Student: The target is the Defective in cullin neddylation protein from Xylariales, or possibly one domain of it. Its sequence is MPPSTSQKALIDHFVARTGTDRKRAERLLKAAGWDLEASLRSNYPHSAGPSESSLKAQFESLRTSEDSADTMGADSTMSYLQQLGVSLDDASMFLGLQVLQAEKIGELSKERFVKSWKEANVEGDVTHQKNYIANKLRLMSTDPKIFRDVYRHAFVLGKEGEARAVTLEMAETFWQILFAAPGRPWVGSQTGINWLEQWLAFLTEKWTRTVSKDMWNQTYEFATKSIEDESLSFWSEDGAWPGVIDQFVAWYNEKRSATGAMEVDS

The starting nanobody, numbered sequentially along its chain, is EVQLVESGGGLVQPGRSLTLSCAASGFSFEYTAMGWYRQAPGKQRELVAAIYRKETDYADSVKGRFTISRDNAKNSIYLQMNSLRPEDTALYYCARQLSKNSSALPVWGQGTQVTVSS

Folding the sequences together gives this model.
């Protein structure tokens, strides 16, 4: 018999707490009469999560002689991400880095590694961690808060050193990755306007500055609304949008009028 | 899906020239940093050259001999390799990069072999 909606939620919670696969989670939950806490006590008795010592041992096994004592470098980080089952060419990479609380692309400190897995309450082994990531990736398609957290964390990954902004180059690359599956395609839902291409074209023509945190965050908010409303009726010149968004809307409207393909509504 | 297809490799004598090409698809090529990497037998893969729009960067070992360029109309980057040396022998990979100045987490193609020998 397939699990009910409430049973699927218990499976999701069990997987999130333990990192085990869904088939095993279902089997263990069935055996415990679908009592989540009883199943966890019987099969995963550490309600406090993995020990720091087990996570530190795992980190040491992932680190190579080319890494510093407290940090995995680019090669080690890439290898670990691949073991977690993320793709380096799509938004699942950013999901993995967000879960690990990474502060830089291509670098993962022991402190963040230990903290992130303790907070996720996942055992200190790759199998549990991979299952945790796979489940969160699956939920990202139905839970917009997961994707928004991944999107917002990407700004942290894109900053260089103590800078308060991301270069336009890095931001454009990140937007292309994040605004495509398994992230959220920035395409209008009504007629299929390729908003991402319009945005990148606008920036190439009109923008030479770096991307601030506010610009980064508000681009996400604007993108979300523009997907559902291709007329951009949610935007007004007197609204609280950053100036770059106001410039984009003006640029797009002017371009649309100039093509002669736009119907005059007055 | 990102696809990168390298071509132009071959066997060449020291001191001669080759041009490598890479055709790209699956992303907004014009707005994306690209690079060339190489991996010699028994060695780690290393960045050779990178380009973002008109800005370029080169490994010290190839400065003055190699030139990276791009053609946005053809979704292609090129590597002009002059004054080739035996130590340039490697499998050369085209890559999509996160930035011109970052080798972290690149996506690359299958590569094209360059062999420099007398």
């Amino acid at each position: 018999m397939p699990p009910s909606t409430s049973q699927k939620a218990l499976i999701d919670h069990f997987v999130a707490r333990t990192g085990t696969d869904r088939k095993r989670a279902e089997r263990l939950l069935k055996a415990a009469g679908w009592d989540l806490e009883a199943s966890l006590r019987s099969n995963y008795p550490h309600s406090a999560g993995p020990s720091e010592s087990s996570l530190k041992a795992q980190f040491e096994s992932l680190r190579t002689s080319e890494d510093s004592a407290d940090t995995m470098g680019a090669d080690s980080t890439m290898s670990y991400l691949q073991q977690l089952g993320v793709s380096l060419d799509d938004a699942s990479m950013f999901l993995g880095l967000q879960v690990l609380q990474a502060e830089k692309i291509g670098e993962l400190s022991k402190e963040r590694f230990v903290k992130s897995w303790k907070e996720a309450n996942v055992e200190g082994d790759v199998t549990h961690q991979k299952n945790y990531i796979a489940n969160k990736l699956r939920l990202m398609s139905t839970d917009p808060k997961i994707f928004r957290d991944v999107y917002r964390h990407a700004f942290v990954l894109g900053k260089e050193g103590e800078a308060r902004a991301v270069t336009l180059e890095m931001a454009e690359t990140f937007w292309q990755i994040l605004f495509a599956a398994p992230g959220r395609p920035w395409v209008g839902s009504q007629t299929g306007i390729n908003w991402l291409e319009q945005w990148l074209a606008f920036l190439t023509e009109k923008w030479t500055r770096t991307v601030s945190k506010d610009m980064w965050n508000q681009t996400y908010e604007f993108a979300t609304k523009s997907i559902e409303d291709e007329s951009l009726s949610f935007w007004s010149e007197d609204g609280a949008w950053p100036g770059v968004i106001d410039q984009f809307v003006a640029w797009y409207n002017e371009k649309r009028s100039a093509t002669g393909a736009m119907e005059v509504d007055s | 899906e990102v696809q990168l297809v390298e071509s132009g490799g071959g066997l060449v004598q020291p001191g001669r020239s080759l041009t490598l090409s890479c055709a790209a698809s699956g992303f907004s090529f014009e707005y994306t940093a690209m690079g060339w990497y190489r991996q010699a037998p028994g060695k780690q893969r290393e960045l050779v050259a990178a380009i973002y729009r008109k800005e370029t960067d080169y490994a010290d070992s190839v400065k003055g001999r190699f030139t990276i360029s791009r053609d946005n109309a053809k979704n292609s980057i090129y590597l002009q390799m002059n004054s080739l040396r035996p130590e340039d022998t490697a499998l050369y990979y085209c890559a999509r990069q996160l930035s011109k100045n970052s080798s972290a987490l690149p996506v690359w193609g299958q590569g094209t072999q360059v062999t420099v020998s007398s």

Where is the site?

Tutor: It is mostly helical. The nanobody's CDR1 and CDR2 loops face target Glu169, Glu172, Gln176, Leu200 and Thr204, while CDR3 reaches a hydrophobic patch around target Met78, Leu81, Met93 and Ile105. All structures and outcomes here are computed, not measured.

Student: Rank phenylalanine 27 to tryptophan, leucine 98 to asparagine and lysine 100 to histidine, together, against the start.

Tutor: Predicted binding looks equivalent. Position 27 in CDR1 still only grazes target Gln176. In CDR3, Asn98 trades target Ile105, Phe174 and Thr173 for Met170, and His100 loses a backbone hydrogen bond to target Glu169. The parent sequence, our best so far, changes only when a design improves on it.

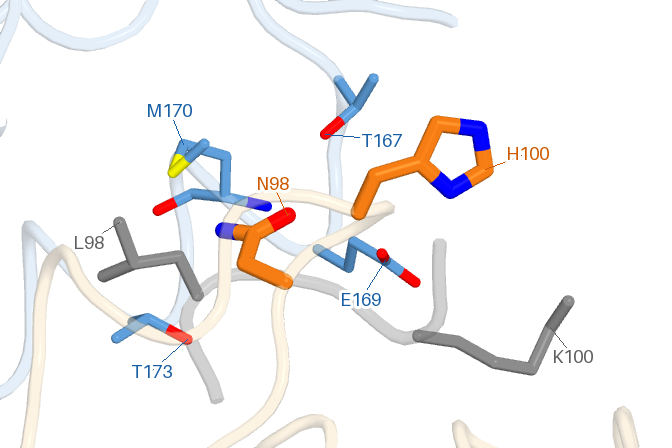
Leucine 98 to asparagine and lysine 100 to histidine near target Glu169, Met170 and Thr173, with old side chains gray, new ones orange and target residues blue. Throughout, dashed lines are the polar contacts of just the one model drawn; a bond that most other predictions lack is treated as absent in the text.

Student: Is combining tyrosine 31 to leucine, threonine 32 to alanine and tyrosine 52 to phenylalanine likely to gain or lose affinity?

Tutor: A large loss is predicted. Tyr31 rests against target Leu200 and Thr204, while Thr32 and Tyr52 hydrogen-bond to target Gln176 and Glu172, respectively. Removing their hydroxyls may matter, but the design cannot be placed reliably, and no single mutation can be blamed.

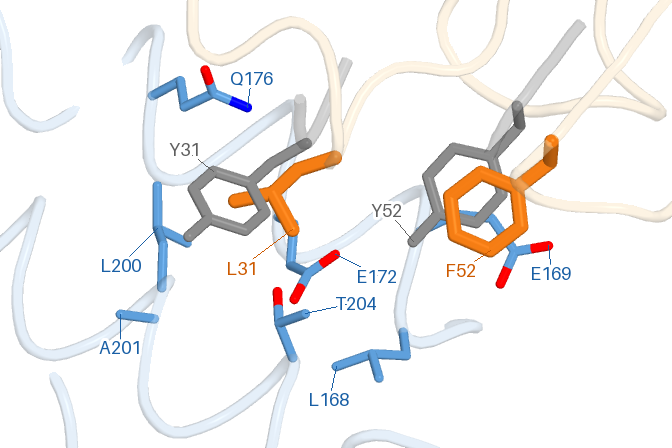
Tyrosine 31 to leucine and tyrosine 52 to phenylalanine near target Glu169, Glu172 and Leu200.

Student: Suppose tyrosine 31 to threonine is present. Is the binder poorer?

Tutor: No, it is predicted to be about as good. Thr31 exchanges the ring's packing for a hydrogen bond to target Gln176, while binder Ser28 loses one to that residue.

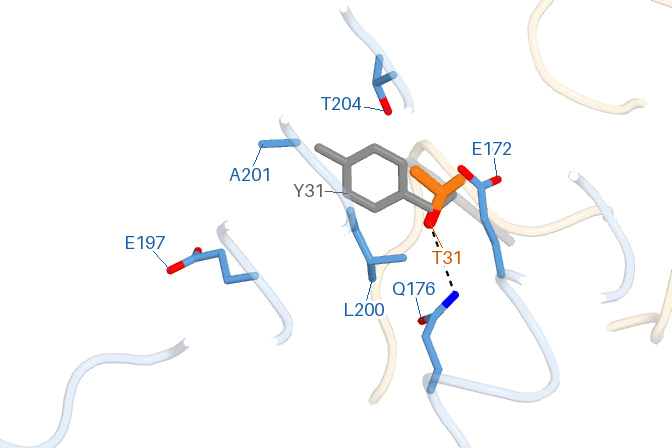
Tyrosine 31 to threonine near target Gln176, Leu200 and Thr204.

Student: How does alanine 104 to glycine affect the bound state?

Tutor: Its modelled stability is essentially unaltered. Losing this CDR3 methyl loosens contact with target Ile105, while binder Leu105 picks up target Ala74, perhaps compensating.

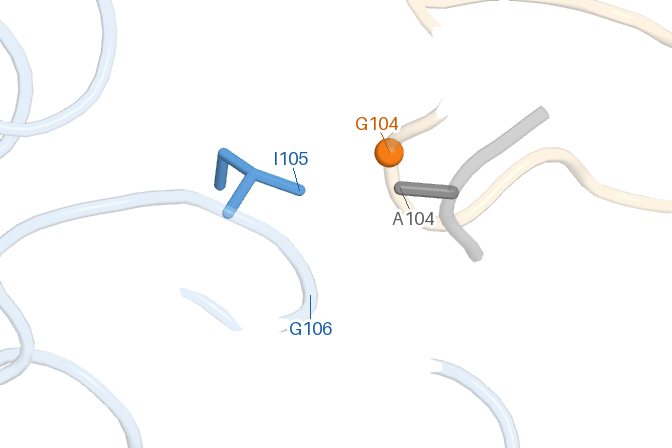
Alanine 104 to glycine beside target Ile105 and Gly106.

Student: Which binds more strongly, lysine 100 to leucine or the parent sequence?

Tutor: Neither, by prediction. Both residues hydrogen-bond to target Glu169 through the backbone, which probably explains the tolerance.

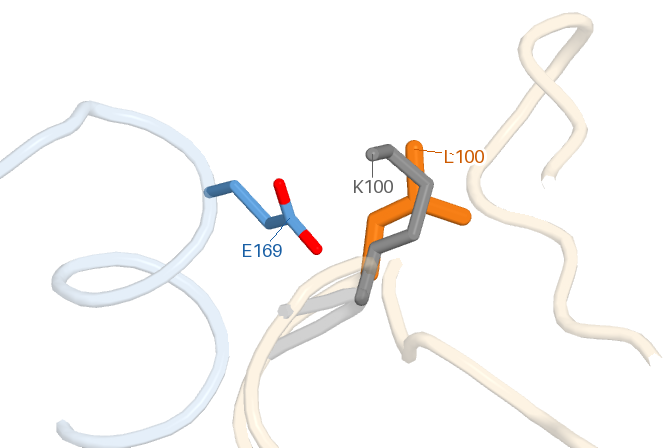
Lysine 100 to leucine beside target Glu169.

Student: Does tyrosine 52 to lysine gain or lose affinity?

Tutor: It is predicted to gain, and becomes the parent sequence. This CDR2 position keeps its packing against target Glu169 but loses the hydrogen bond to Glu172. Positive charge may suit these acidic neighbours, though no salt bridge appears. CDR3 contacts also change, with Leu98 reaching target Ile177 and Ser99 bonding to target Glu160.

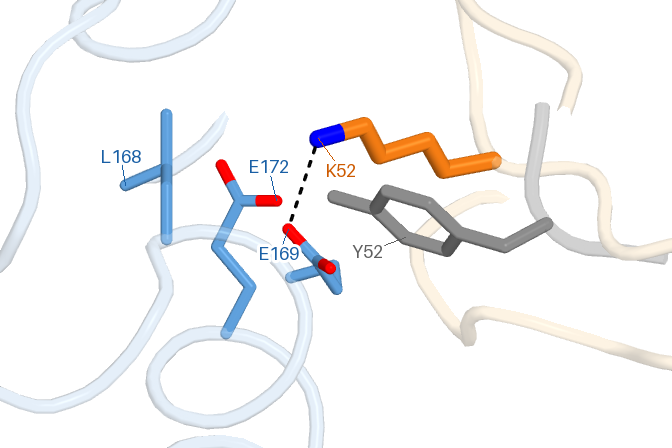
Tyrosine 52 to lysine near target Leu168, Glu169 and Glu172.

Student: With arginine 53 to tyrosine, is the binder poorer?

Tutor: Yes, it is predicted to be poorer. Tyr53 still lies against target Thr204 but lacks arginine's hydrogen bond to it. That loss, or the missing charge, may outweigh a new salt bridge from binder Lys52 to target Glu172.

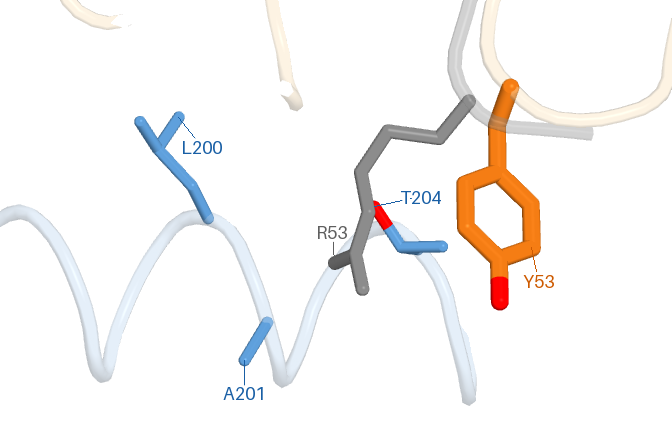
Arginine 53 to tyrosine near target Leu200, Ala201 and Thr204.

Student: What does alanine 104 to isoleucine do to the bound state?

Tutor: The modelled complex is destabilised. Alanine only brushes target Ile105 and Gly106, whereas isoleucine packs against both. The contacts don't explain the loss, though a branched side chain may fit awkwardly where alanine and glycine are tolerated.

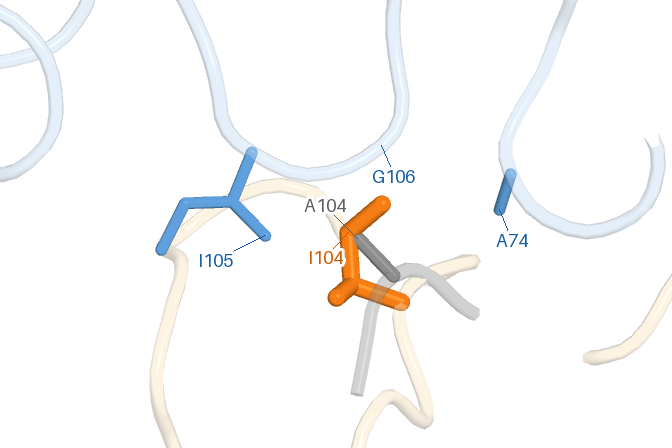
Alanine 104 to isoleucine near target Ala74, Ile105 and Gly106.

Student: Rank tyrosine 31 to phenylalanine, lysine 100 to leucine and proline 106 to alanine, together, against the parent sequence.

Tutor: The parent sequence is predicted to bind far more strongly. There, Tyr31 contacts target Gln176 and Leu200, Lys100 meets target Glu160, and Pro106 sits against target Met78, Leu88 and Met93. The variant has no dependable placement. Since positions 31 and 100 tolerate single mutations in the starting design, losing proline's packing and rigidity is a plausible but unproven cause.

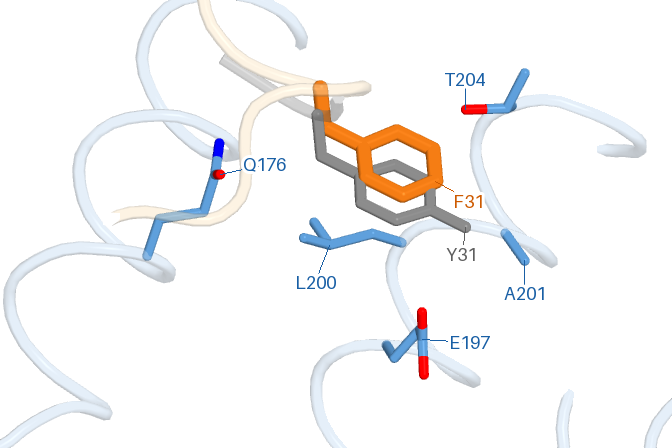
Tyrosine 31 to phenylalanine near target Gln176, Leu200 and Thr204.

Student: Assess serine 28 to leucine, lysine 52 to tyrosine and leucine 105 to phenylalanine together. Is affinity gained or lost?

Tutor: A gain is expected, and all three carry forward. Where Ser28 only skims target Gln176, Leu28 makes a backbone hydrogen bond to it and also packs against target Leu196, Glu197 and Leu200. Tyr52 regains its bond to target Glu172. Leu105 has no stable contact in the parent sequence, but Phe105 nestles among target Ala74, Thr77, Met78, Leu81, Met93, Ile105 and Gly106. Burying more hydrophobic surface plausibly helps, although the binder also shifts and no mutation can take sole credit.

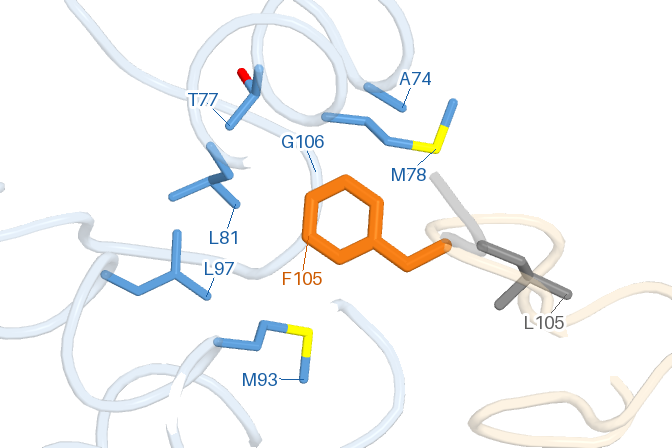
Leucine 105 to phenylalanine near target Met78, Leu81 and Met93.

Student: Suppose arginine 53 to threonine, arginine 96 to isoleucine and leucine 98 to valine are present. Is the binder poorer?

Tutor: Yes, by prediction. Thr53 loses the salt bridge to target Glu172 and the hydrogen bond to Thr204. The binder shifts: Ile96 and Val98 settle against target Thr173, and position 98 leaves target Ile105 and Phe174. Shorter side chains may fail to reach the old partners, but the effects cannot be separated.

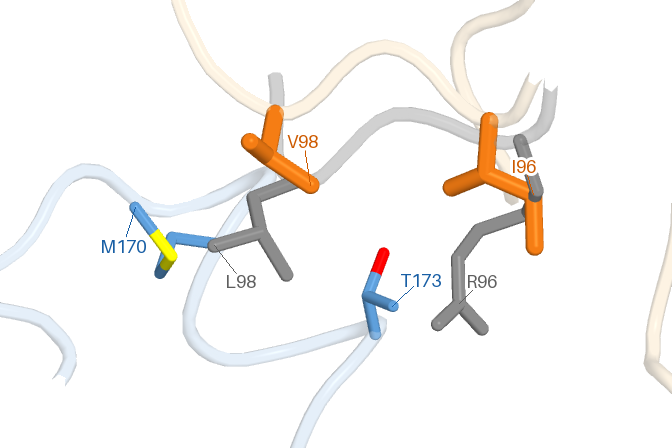
Leucine 98 to valine and arginine 96 to isoleucine near target Met170 and Thr173.

Student: How would you characterise the impact of arginine 53 to lysine?

Tutor: The computed bound state is about as stable, so the parent sequence stays. Lysine, also long and positive, preserves the salt bridge to target Glu172 and the hydrogen bond to Thr204.

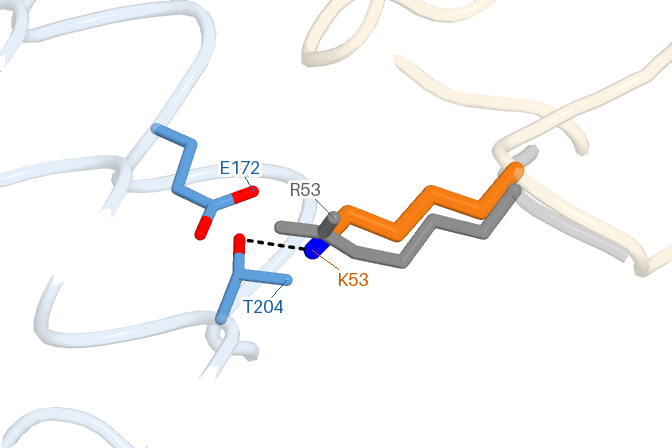
Arginine 53 to lysine near target Glu172 and Thr204.

Student: Which binds more strongly, glutamine 97 to methionine or the parent sequence?

Tutor: The variant appears stronger in the prediction and carries forward. Either side chain at this CDR3 position scarcely reaches target Thr173, so the contacts leave the gain unexplained.

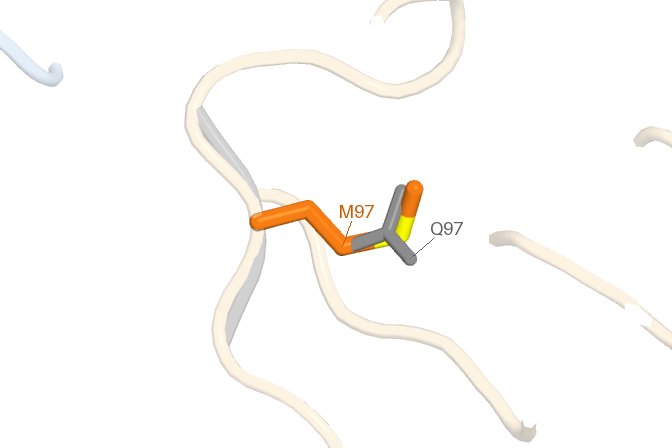
Glutamine 97 to methionine, with no target residue close enough to draw.

Student: Is arginine 53 to lysine with lysine 100 to arginine likely to gain or lose affinity?

Tutor: A gain is predicted, and both are kept. Lys53 retains arginine's contacts. Arg100 keeps the backbone bond to target Glu169 and adds packing and a salt bridge there, while binder Ala33 also meets that glutamate. Because the position 53 mutation alone is neutral in the preceding parent sequence, Arg100 and its broad, charged tip are the likelier cause.

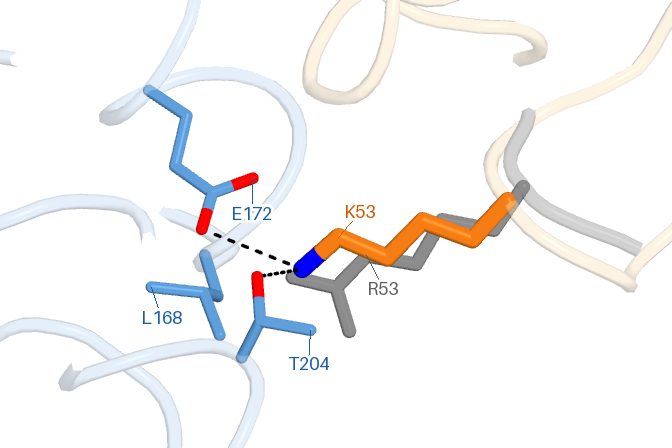
Arginine 53 to lysine near target Leu168, Glu172 and Thr204.

Student: Which design is best overall?

Tutor: That one, with predicted binding far better than the start. It differs by Leu28, Lys53, Met97, Arg100 and Phe105, and reads EVQLVESGGGLVQPGRSLTLSCAASGFLFEYTAMGWYRQAPGKQRELVAAIYKKETDYADSVKGRFTISRDNAKNSIYLQMNSLRPEDTALYYCARMLSRNSSAFPVWGQGTQVTVSS

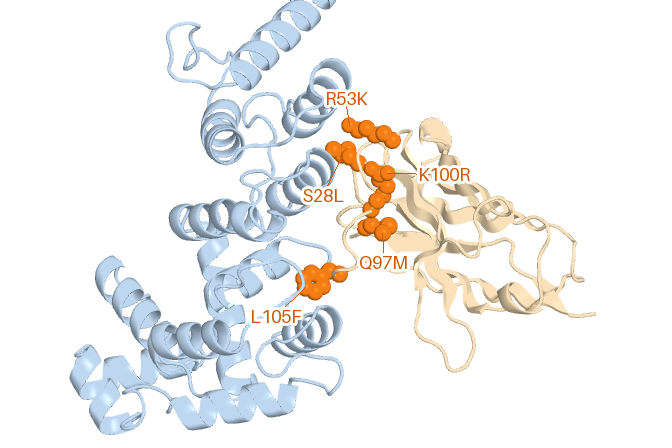
The final complex, with the target pale blue, the binder pale orange and side chains that differ from the start as orange spheres.

Student: What does this target want from a binder?

Tutor: The predictions favor hydrophobic packing in two areas: Phe105 and Leu98 against target Met78, Leu81, Met93, Ile105 and Phe174, and Leu28 beside target Leu196. They also favor long, positive side chains at the acidic helix, with lysine or arginine at 53 for target Glu172 and arginine at 100 for target Glu169. Binder Thr32 and Tyr52 supply hydrogen bonds, though lysine also suits 52, and methionine is preferred over glutamine at 97. They argue against isoleucine at 104, tyrosine at 53, and combined mutations that strip the hydroxyls from 31, 32 and 52, shorten 53, 96 and 98, or replace Pro106 alongside 31 and 100.